The target is a DUF2384 domain-containing protein from Legionella.

Target sequence: MQTNIRSLQSIPDEVVWKSLTNLVERFDLKESEARILMGDMPRSTYTSHKAKLNRDQKERVSYLLGIYKSLRILFEDGEQARTWINRKNDLPPFKGLTPKEYMLEGGMVRLADVRKFLDFWRGY

Starting minibinder sequence: SRLIARILRRLRSRRSARRFRRLVRRLERAVRNGEPYDTFMAIGEEFRALIESLPPDEASRVRYLLFEALPQLAPAVQDPKSRRRVISVALTV

Co-folded model of the target and the binder:
Amino acid sequence: MQTNIRSLQSIPDEVVWKSLTNLVERFDLKESEARILMGDMPRSTYTSHKAKLNRDQKERVSYLLGIYKSLRILFEDGEQARTWINRKNDLPPFKGLTPKEYMLEGGMVRLADVRKFLDFWRGY
Amino acid sequence: SRLIARILRRLRSRRSARRFRRLVRRLERAVRNGEPYDTFMAIGEEFRALIESLPPDEASRVRYLLFEALPQLAPAVQDPKSRRRVISVALTV
């Protein structure tokens, strides 16, 4: 299945929620962090796991899934793949932040930046 | 490589330079011998420990240069698993 912007709208909300739940578990995200990464999702919406998801929210899950998949390719050890976002990184764009801190401070562009960073290294 | 030589010139301590050379040789052997993933990751953690032992300004310069240097070794590595593991080492530093 192609995962471009046009096809994201066709993905059932429950599939996206399941993906988000798995990502939260894999990255060991706090609820507050997950909500921020979803665009400041209200707590009641987050805990329901049933709310309709808009395009922005589905795109955010798609970026996070792409980040996780790239990490799994780059790191054979699952723990290293899951914990990389917590390691301080001096390189652009992070400039001393952890990738998680970097993503939490900004909008969807920052999720895309992290995915691009990892995709660059996958291509070696 | 030229990047490795640049890093050695940035290490002010002879002890740190010897540790750095030793780690580069270990990485080259791991690539040559097709050693397992955990060997590469241990080397990566030792690079990180070396850098963390340096004065902060020296550490920042060395980390940046090492991150540039390690992936430039990857194209010469014929074994795809070892090539990927060199990139993983760079991402650990």
């Amino acid at each position: 299945m192609q995962t471009n912007i046009r096809s994201l709208q066709s993905i059932p909300d429950e599939v996206v929620w399941k993906s988000l739940t798995n990502l939260v578990e894999r990255f060991d995200l706090k609820e507050s962090e997950a909500r921020i990464l979803m665009g400041d999702m209200p707590r009641s919406t987050y805990t329901s796991h049933k709310a309709k998801l808009n395009r922005d929210q589905k795109e955010r899950v798609s970026y996070l899934l792409g980040i996780y998949k790239s990490l799994r390719i780059l790191f054979e050890d699952g723990e290293q793949a899951r914990t990389w976002i917590n390691r301080k990184n001096d390189l652009p764009p992070f400039k001393g932040l952890t990738p998680k801190e970097y993503m939490l401070e900004g909008g969807m562009v920052r999720l895309a930046d992290v995915r691009k960073f990892l995709d660059f290294w996958r291509g070696y | 490589s030229r990047l490795i030589a640049r890093i050695l010139r940035r290490l002010r301590s002879r002890r740190s330079a010897r540790r750095f050379r030793r780690l580069v040789r270990r990485l080259e052997r791991a690539v040559r011998n097709g050693e397992p993933y955990d060997t590469f990751m241990a080397i990566g953690e030792e690079f990180r420990a070396l850098i963390e032992s340096l004065p902060p300004d020296e550490a920042s310069r060395v980390r940046y240069l090492l991150f540039e240097a390690l992936p430039q070794l990857a194209p010469a590595v014929q074994d795809p698993k070892s090539r990927r593991r060199v990139i993983s080492v760079a991402l650990t530093v």

All structures here are computed, and each verdict on whether a change helps, harms or preserves binding is a prediction rather than a measurement.

The first candidate, Arg85Glu, is predicted to bind far worse than the starting design. Arg85, in the binder's fifth helix, forms a salt bridge with target Glu76, and with glutamate in its place the binder has no reliable modelled position on the target. Replacing an attraction with two neighbouring negative charges is the likely cause.

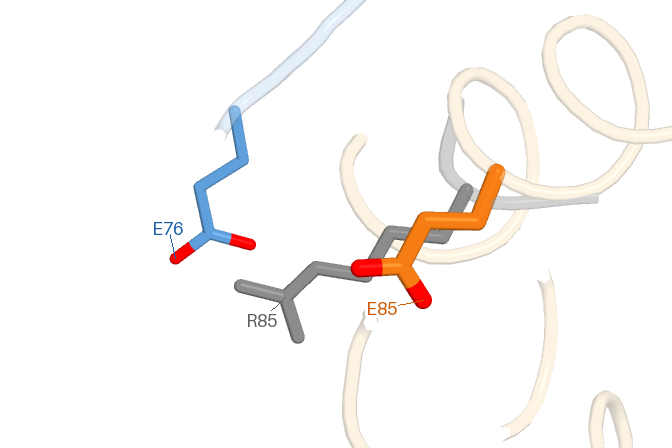
Arg85Glu beside target Glu76, with the old side chain in gray, the new one in orange and target residues in blue. Throughout, dashed lines are the polar contacts of just the one model drawn; a bond that most other predictions lack is treated as absent in the text.

With Pro71Trp, predicted affinity decreases. Pro71, in the binder's fourth helix, rests against target Trp121 and Tyr124, and tryptophan extends this contact to Phe120. Elsewhere, binder Phe67 loses target Phe117, and the hydrogen bond to target Gln80 passes from binder Tyr37 to Glu45. The large ring may gain its extra contact by disturbing the surrounding fit.

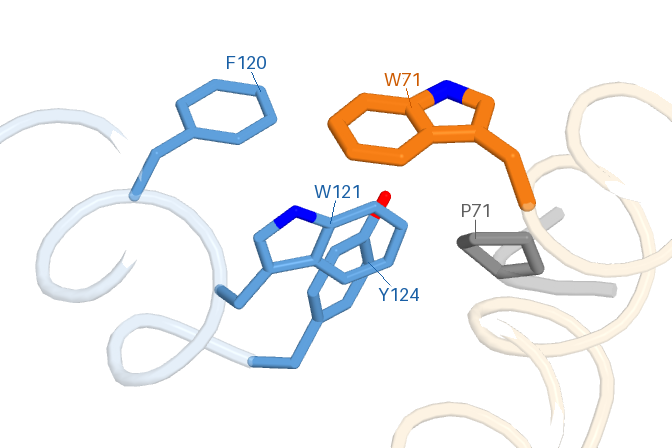
Pro71Trp with target Phe120, Trp121 and Tyr124.

Pro71Gly brings a large predicted gain. Glycine only grazes target Trp121 and Tyr124, but contacts appear elsewhere: binder Ala90 meets Trp121, binder Arg48 hydrogen-bonds to the backbone of target Lys88, and the backbone of binder Leu91 bonds to target Trp84. Removing the proline ring plausibly gives the helices room or flexibility to settle against the target. This candidate becomes the current lead.

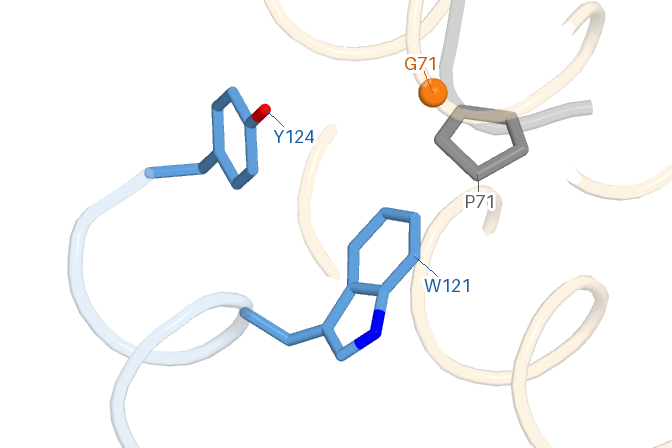
Pro71Gly with target Trp121 and Tyr124.

The candidate Tyr37Ala/Arg63Asn/Arg83Ser is expected to be a much weaker binder than the current lead. Tyr37, in the third helix, lies across target Phe75, Glu76, Asp77 and Gln80, hydrogen-bonding to Gln80 and the Glu76 backbone; alanine keeps only a contact with Glu76. Asn63 gives up the salt bridge to target Asp90, and Ser83 loses arginine's hold on target Tyr124. With separate sites stripped together, the loss cannot be assigned to one change.

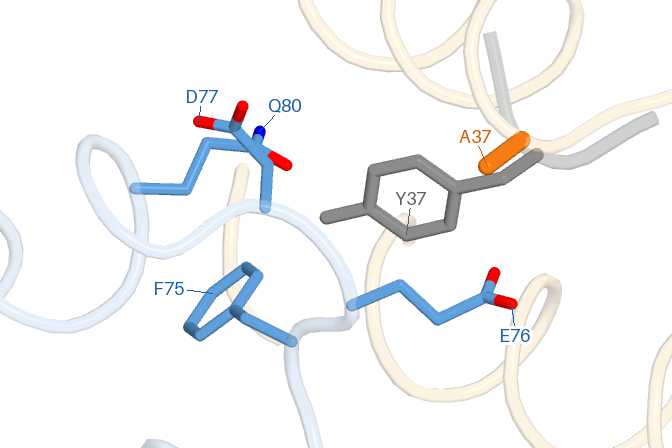
Tyr37Ala with target Phe75, Glu76, Asp77 and Gln80.

The modelled interface deteriorates sharply with Glu45Val/Tyr64Phe/Leu91Ala, leaving no trustworthy placement of the binder. In the current lead, Glu45 pairs with target Arg87, Tyr64 lies against target Leu91 and Pro92, and the binder's own Leu91 sits among target Leu74, Phe75, Phe117 and Trp121. Alanine would leave much of that hydrophobic patch unfilled, though the lost charge and hydroxyl may also contribute.

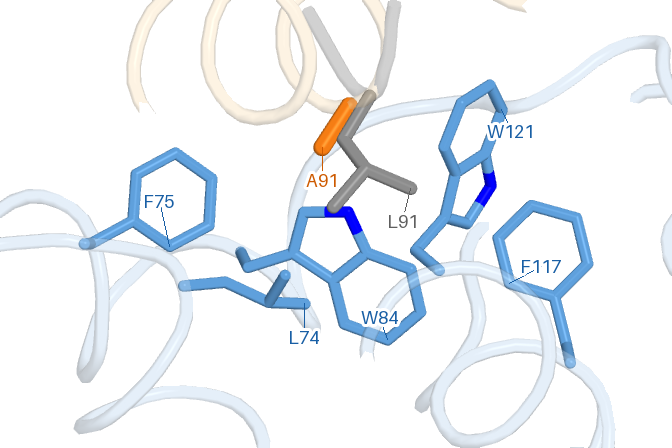
Leu91Ala with target Leu74, Phe75, Trp84, Phe117 and Trp121.

Arg84Lys is predicted to bind worse. Binder Arg84 leans on target Ile73 and Leu74, whereas lysine makes a hydrogen bond to the Ile73 backbone, and binder Ala90 loses contact with target Trp121. Since the charge is unchanged, arginine's longer reach and flat end may be what suits this surface.

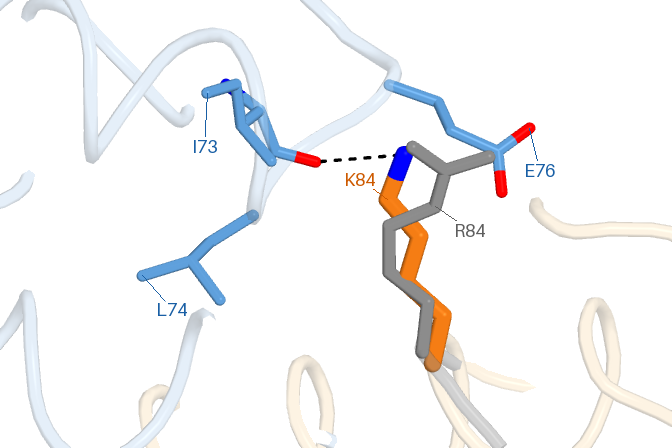
Arg84Lys with target Ile73, Leu74 and Glu76.

Ile87Thr/Ser88Thr/Leu91Phe leaves predicted affinity about the same. Thr87 loses isoleucine's contacts with target Trp121 and Tyr124, while Thr88 keeps serine's hydrogen bond to the target Leu74 backbone. Phe91 stays in the hydrophobic patch, trading target Phe75 for Leu118, and binder Arg84 gains a salt bridge to target Glu76. Gains and losses may cancel, and the changes are not carried forward.

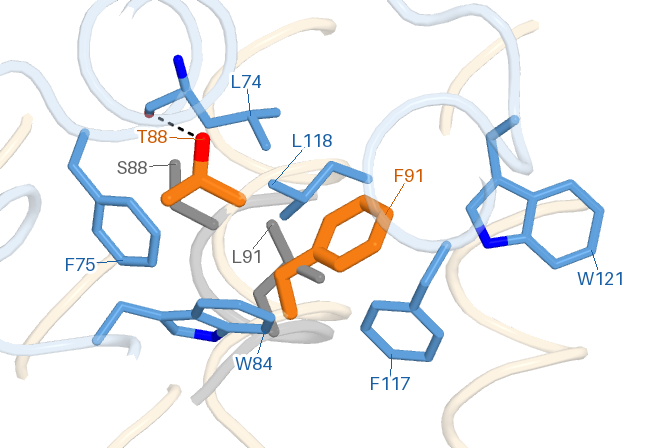
Leu91Phe and Ser88Thr with target Leu74, Phe75, Trp84, Phe117, Leu118 and Trp121.

A large predicted loss follows from Tyr37Val. Like alanine, valine touches only target Glu76 and makes neither of tyrosine's hydrogen bonds. The effect spreads: binder Met41 loses target Phe75, binder Leu91 loses target Phe117, and binder Ser88 no longer bonds to the target Leu74 backbone. This single change shows that position 37 matters in itself, probably because tyrosine combines a broad ring with hydrogen bonding along the target loop.

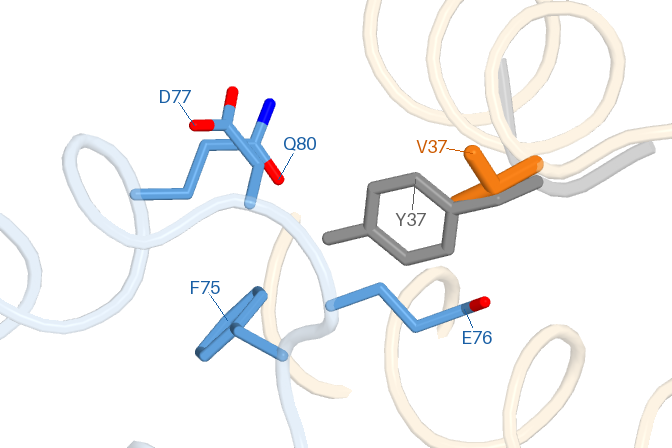
Tyr37Val with target Phe75, Glu76, Asp77 and Gln80.

Glu45Leu is expected to be a weaker binder. The salt bridge from the binder's third helix to target Arg87 disappears, and leucine merely brushes target Gln80. Binder Tyr37 also loses its hold on Gln80. A hydrophobic side chain seems a poor substitute where the target offers a charged partner.

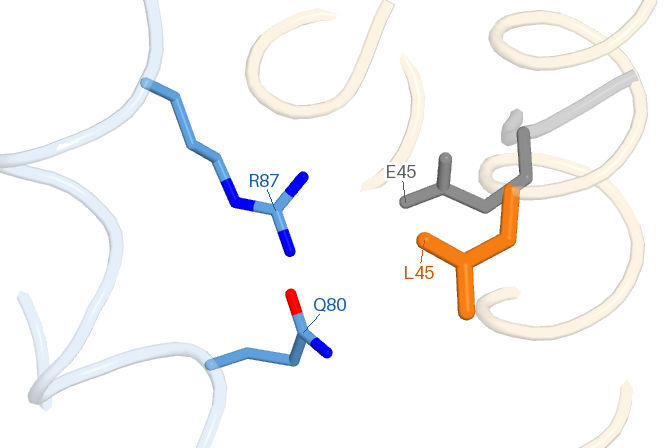
Glu45Leu with target Gln80 and Arg87.

For Ile4Val/Phe67Tyr/Gly71Pro, predicted affinity decreases. Binder position 4 is away from the interface with either residue. Tyr67 keeps phenylalanine's contacts with target Leu91, Phe117 and Trp121 and adds a hydrogen bond to Trp121, while Pro71 again rests on Trp121 and Tyr124. However, binder Tyr37 shifts from target Gln80 to Asp77, and binder Arg83 loses its bond to the target Tyr124 backbone. The earlier comparison at position 71 makes proline the main suspect, although this candidate does not isolate it.

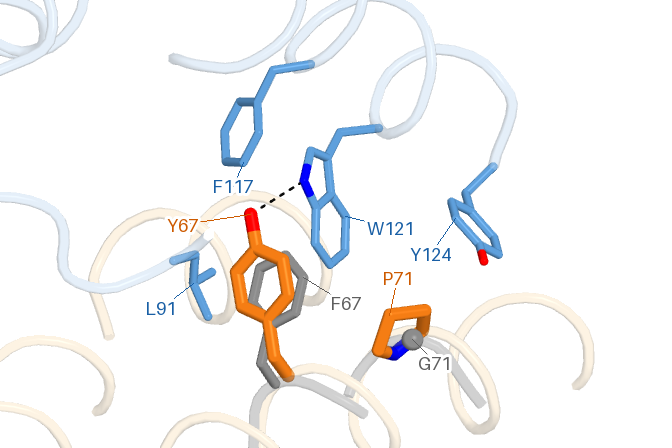
Phe67Tyr and Gly71Pro with target Leu91, Phe117, Trp121 and Tyr124.

Ser60His/Phe67Gln/Ala90Val is predicted to bind far better. In the fourth helix, Ser60 hardly reaches target Asp90, whereas histidine hydrogen-bonds to it and also touches target Gly96. Gln67 gives up phenylalanine's contacts with target Phe117 and Trp121, but bonds to target Asn89 and the backbone of target Asp90 and Leu91. In the fifth helix, Val90 keeps the contact with Trp121 using a larger side chain. Binder Arg63, Tyr64 and Glu68 also gain contacts along the target's Lys88 to Leu91 loop, while binder Arg48 loses its bond there. Satisfying this loop's polar groups is a plausible source of the gain, but no one change can be credited. All three enter the current lead.

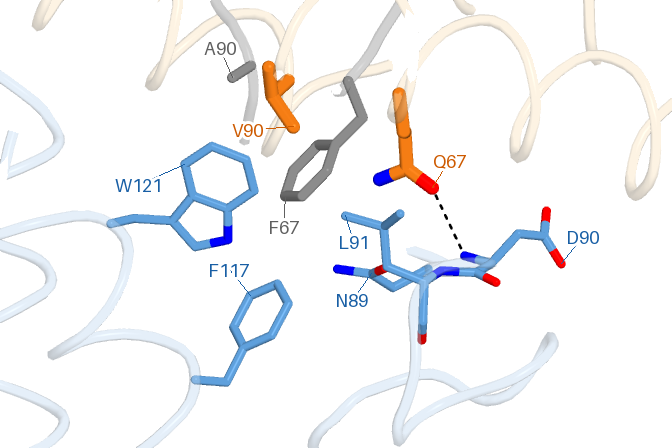
Phe67Gln and Ala90Val with target Asn89, Asp90, Leu91, Phe117 and Trp121.

With Met41Arg/Arg84Lys/Ile87Val, the modelled interface deteriorates greatly. Binder Met41 lies against target Phe75 and Gln80, but arginine scarcely meets Gln80 and leaves Phe75. Lys84 again bonds to the target Ile73 backbone, and Val87 retains contact with target Trp121 and Tyr124. The salt bridge between binder Glu45 and target Arg87 is lost, as is binder Tyr37's bond to the target Glu76 backbone. Lysine was unfavorable alone, and a charge beside Phe75 may add to the damage.

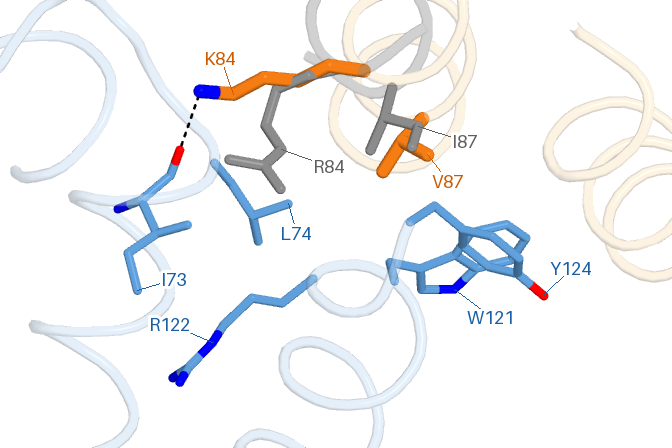
Ile87Val and Arg84Lys with target Ile73, Leu74, Trp121, Arg122 and Tyr124.

Glu68Val makes no appreciable difference to predicted binding. Binder Glu68 touches target Leu91 without forming a salt bridge, and valine keeps only a faint contact. This interaction appears to contribute little, and the current lead keeps glutamate.

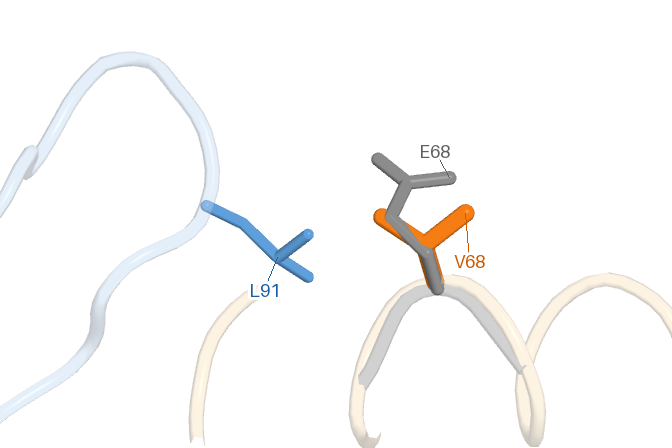
Glu68Val with target Leu91.

Predicted affinity also holds steady with Lys81Arg. Neither side chain makes lasting contact with the target, and the charge is preserved. Nearby, binder Arg84 exchanges its packing against target Ile73 for a bond to that residue's backbone, to no evident effect. Lys81 stays.

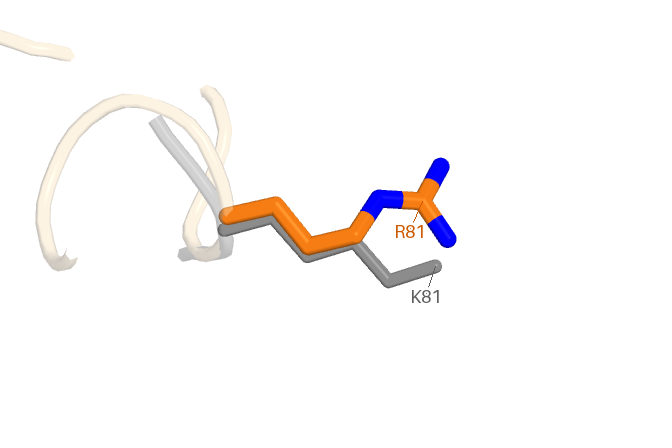
Lys81Arg, with no target residue close enough to be drawn.

Tyr37Asp/Glu45Ala/Arg63Lys produces a large predicted loss. Asp37 abandons tyrosine's hydrogen bonds and puts a negative charge beside target Glu76, while Ala45 cannot pair with target Arg87. Lys63 bonds to the target Lys88 backbone but lacks arginine's salt bridge to target Asp90, and binder Gln67 loses its bond to target Asn89. The result agrees with the single changes at positions 37 and 45, but the share due to position 63 is unknown.

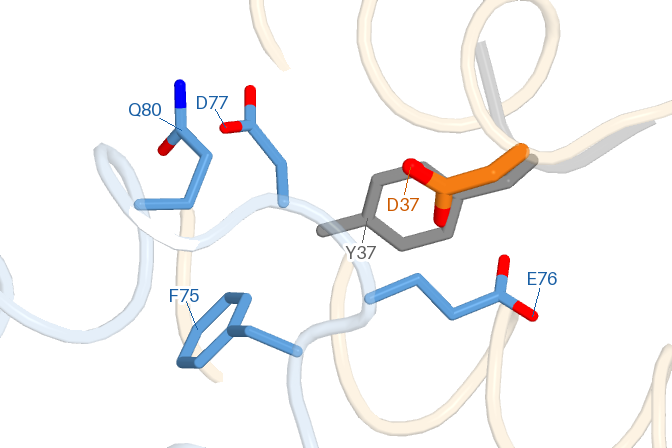
Tyr37Asp with target Phe75, Glu76, Asp77 and Gln80.

Ser88Ala is expected to bind about as well as the current lead. Alanine keeps the contact with target Phe75 but cannot make serine's hydrogen bond to the target Leu74 backbone. That bond therefore looks dispensable, and its disappearance probably does not explain the earlier result with Tyr37Val. Serine is retained.

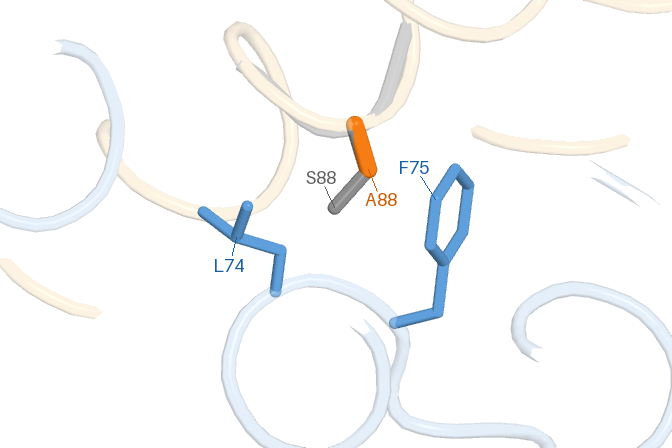
Ser88Ala with target Leu74 and Phe75.

Ile87Ser is predicted to bind much worse. Binder Ile87 lies against target Trp121 and Tyr124; serine still touches Trp121 and bonds to its backbone, but loses Tyr124. Binder Tyr37 and Met41 also pull away from target Gln80. The new hydrogen bond apparently cannot replace hydrophobic cover over the aromatic rings. Threonine was tolerated here earlier, but it is larger than serine and came with other changes, including Leu91Phe, that may have compensated.

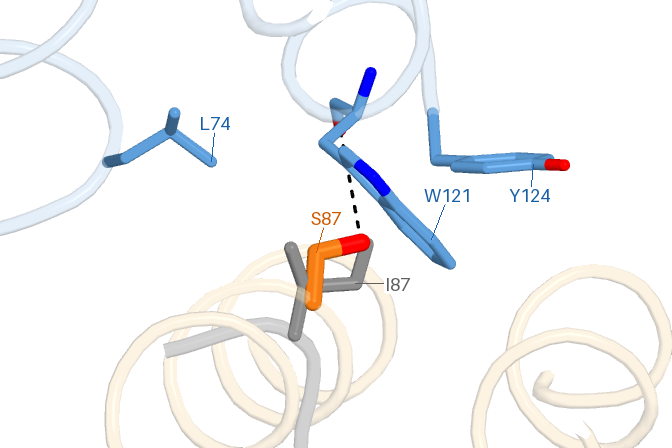
Ile87Ser with target Leu74, Trp121 and Tyr124.

The best design overall carries Ser60His/Phe67Gln/Pro71Gly/Ala90Val. It is predicted to bind far better than the starting design, and its interface is modelled with confidence.

Final sequence: SRLIARILRRLRSRRSARRFRRLVRRLERAVRNGEPYDTFMAIGEEFRALIESLPPDEAHRVRYLLQEALGQLAPAVQDPKSRRRVISVVLTV

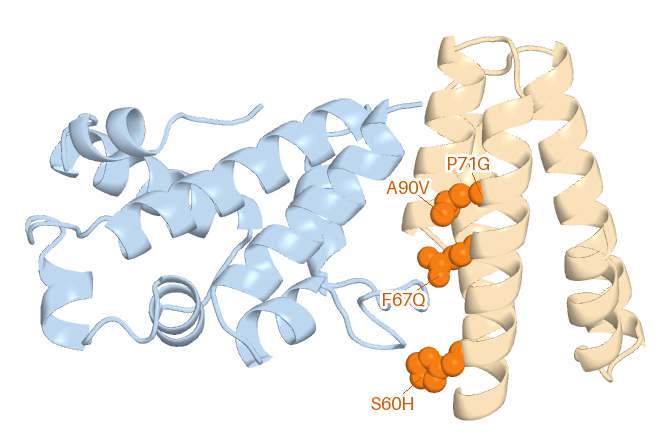
The whole final complex, with the target in pale blue, the binder in pale orange and side chains that differ from the start as orange spheres.

The predictions favor a binder that covers the target's hydrophobic patch and meets the loops around it with matching polar groups. The fifth helix supplies the cover: Ile87 against target Trp121 and Tyr124, Val90 against Trp121, and a large hydrophobic residue at position 91 against target Leu74, Phe75 and Phe117. It also does best with arginine at position 84, beside target Ile73, and at position 85, opposite target Glu76.

In the third helix, the predictions favor Tyr37 along target Phe75 to Gln80 and Glu45 opposite target Arg87, with less direct support for Met41 beside Phe75. In the fourth, they favor glycine at position 71 and the polar set of His60, Arg63 and Gln67 facing the target loop around Asp90, although these last residues were only tested in combinations.

The changes to avoid are acidic residues near target Glu76, small replacements for binder Tyr37, serine at binder position 87, loss of the acid at position 45, lysine at position 84, and proline or tryptophan at position 71. Binder positions 68, 81 and 88 tolerate the single changes tried, with no predicted gain.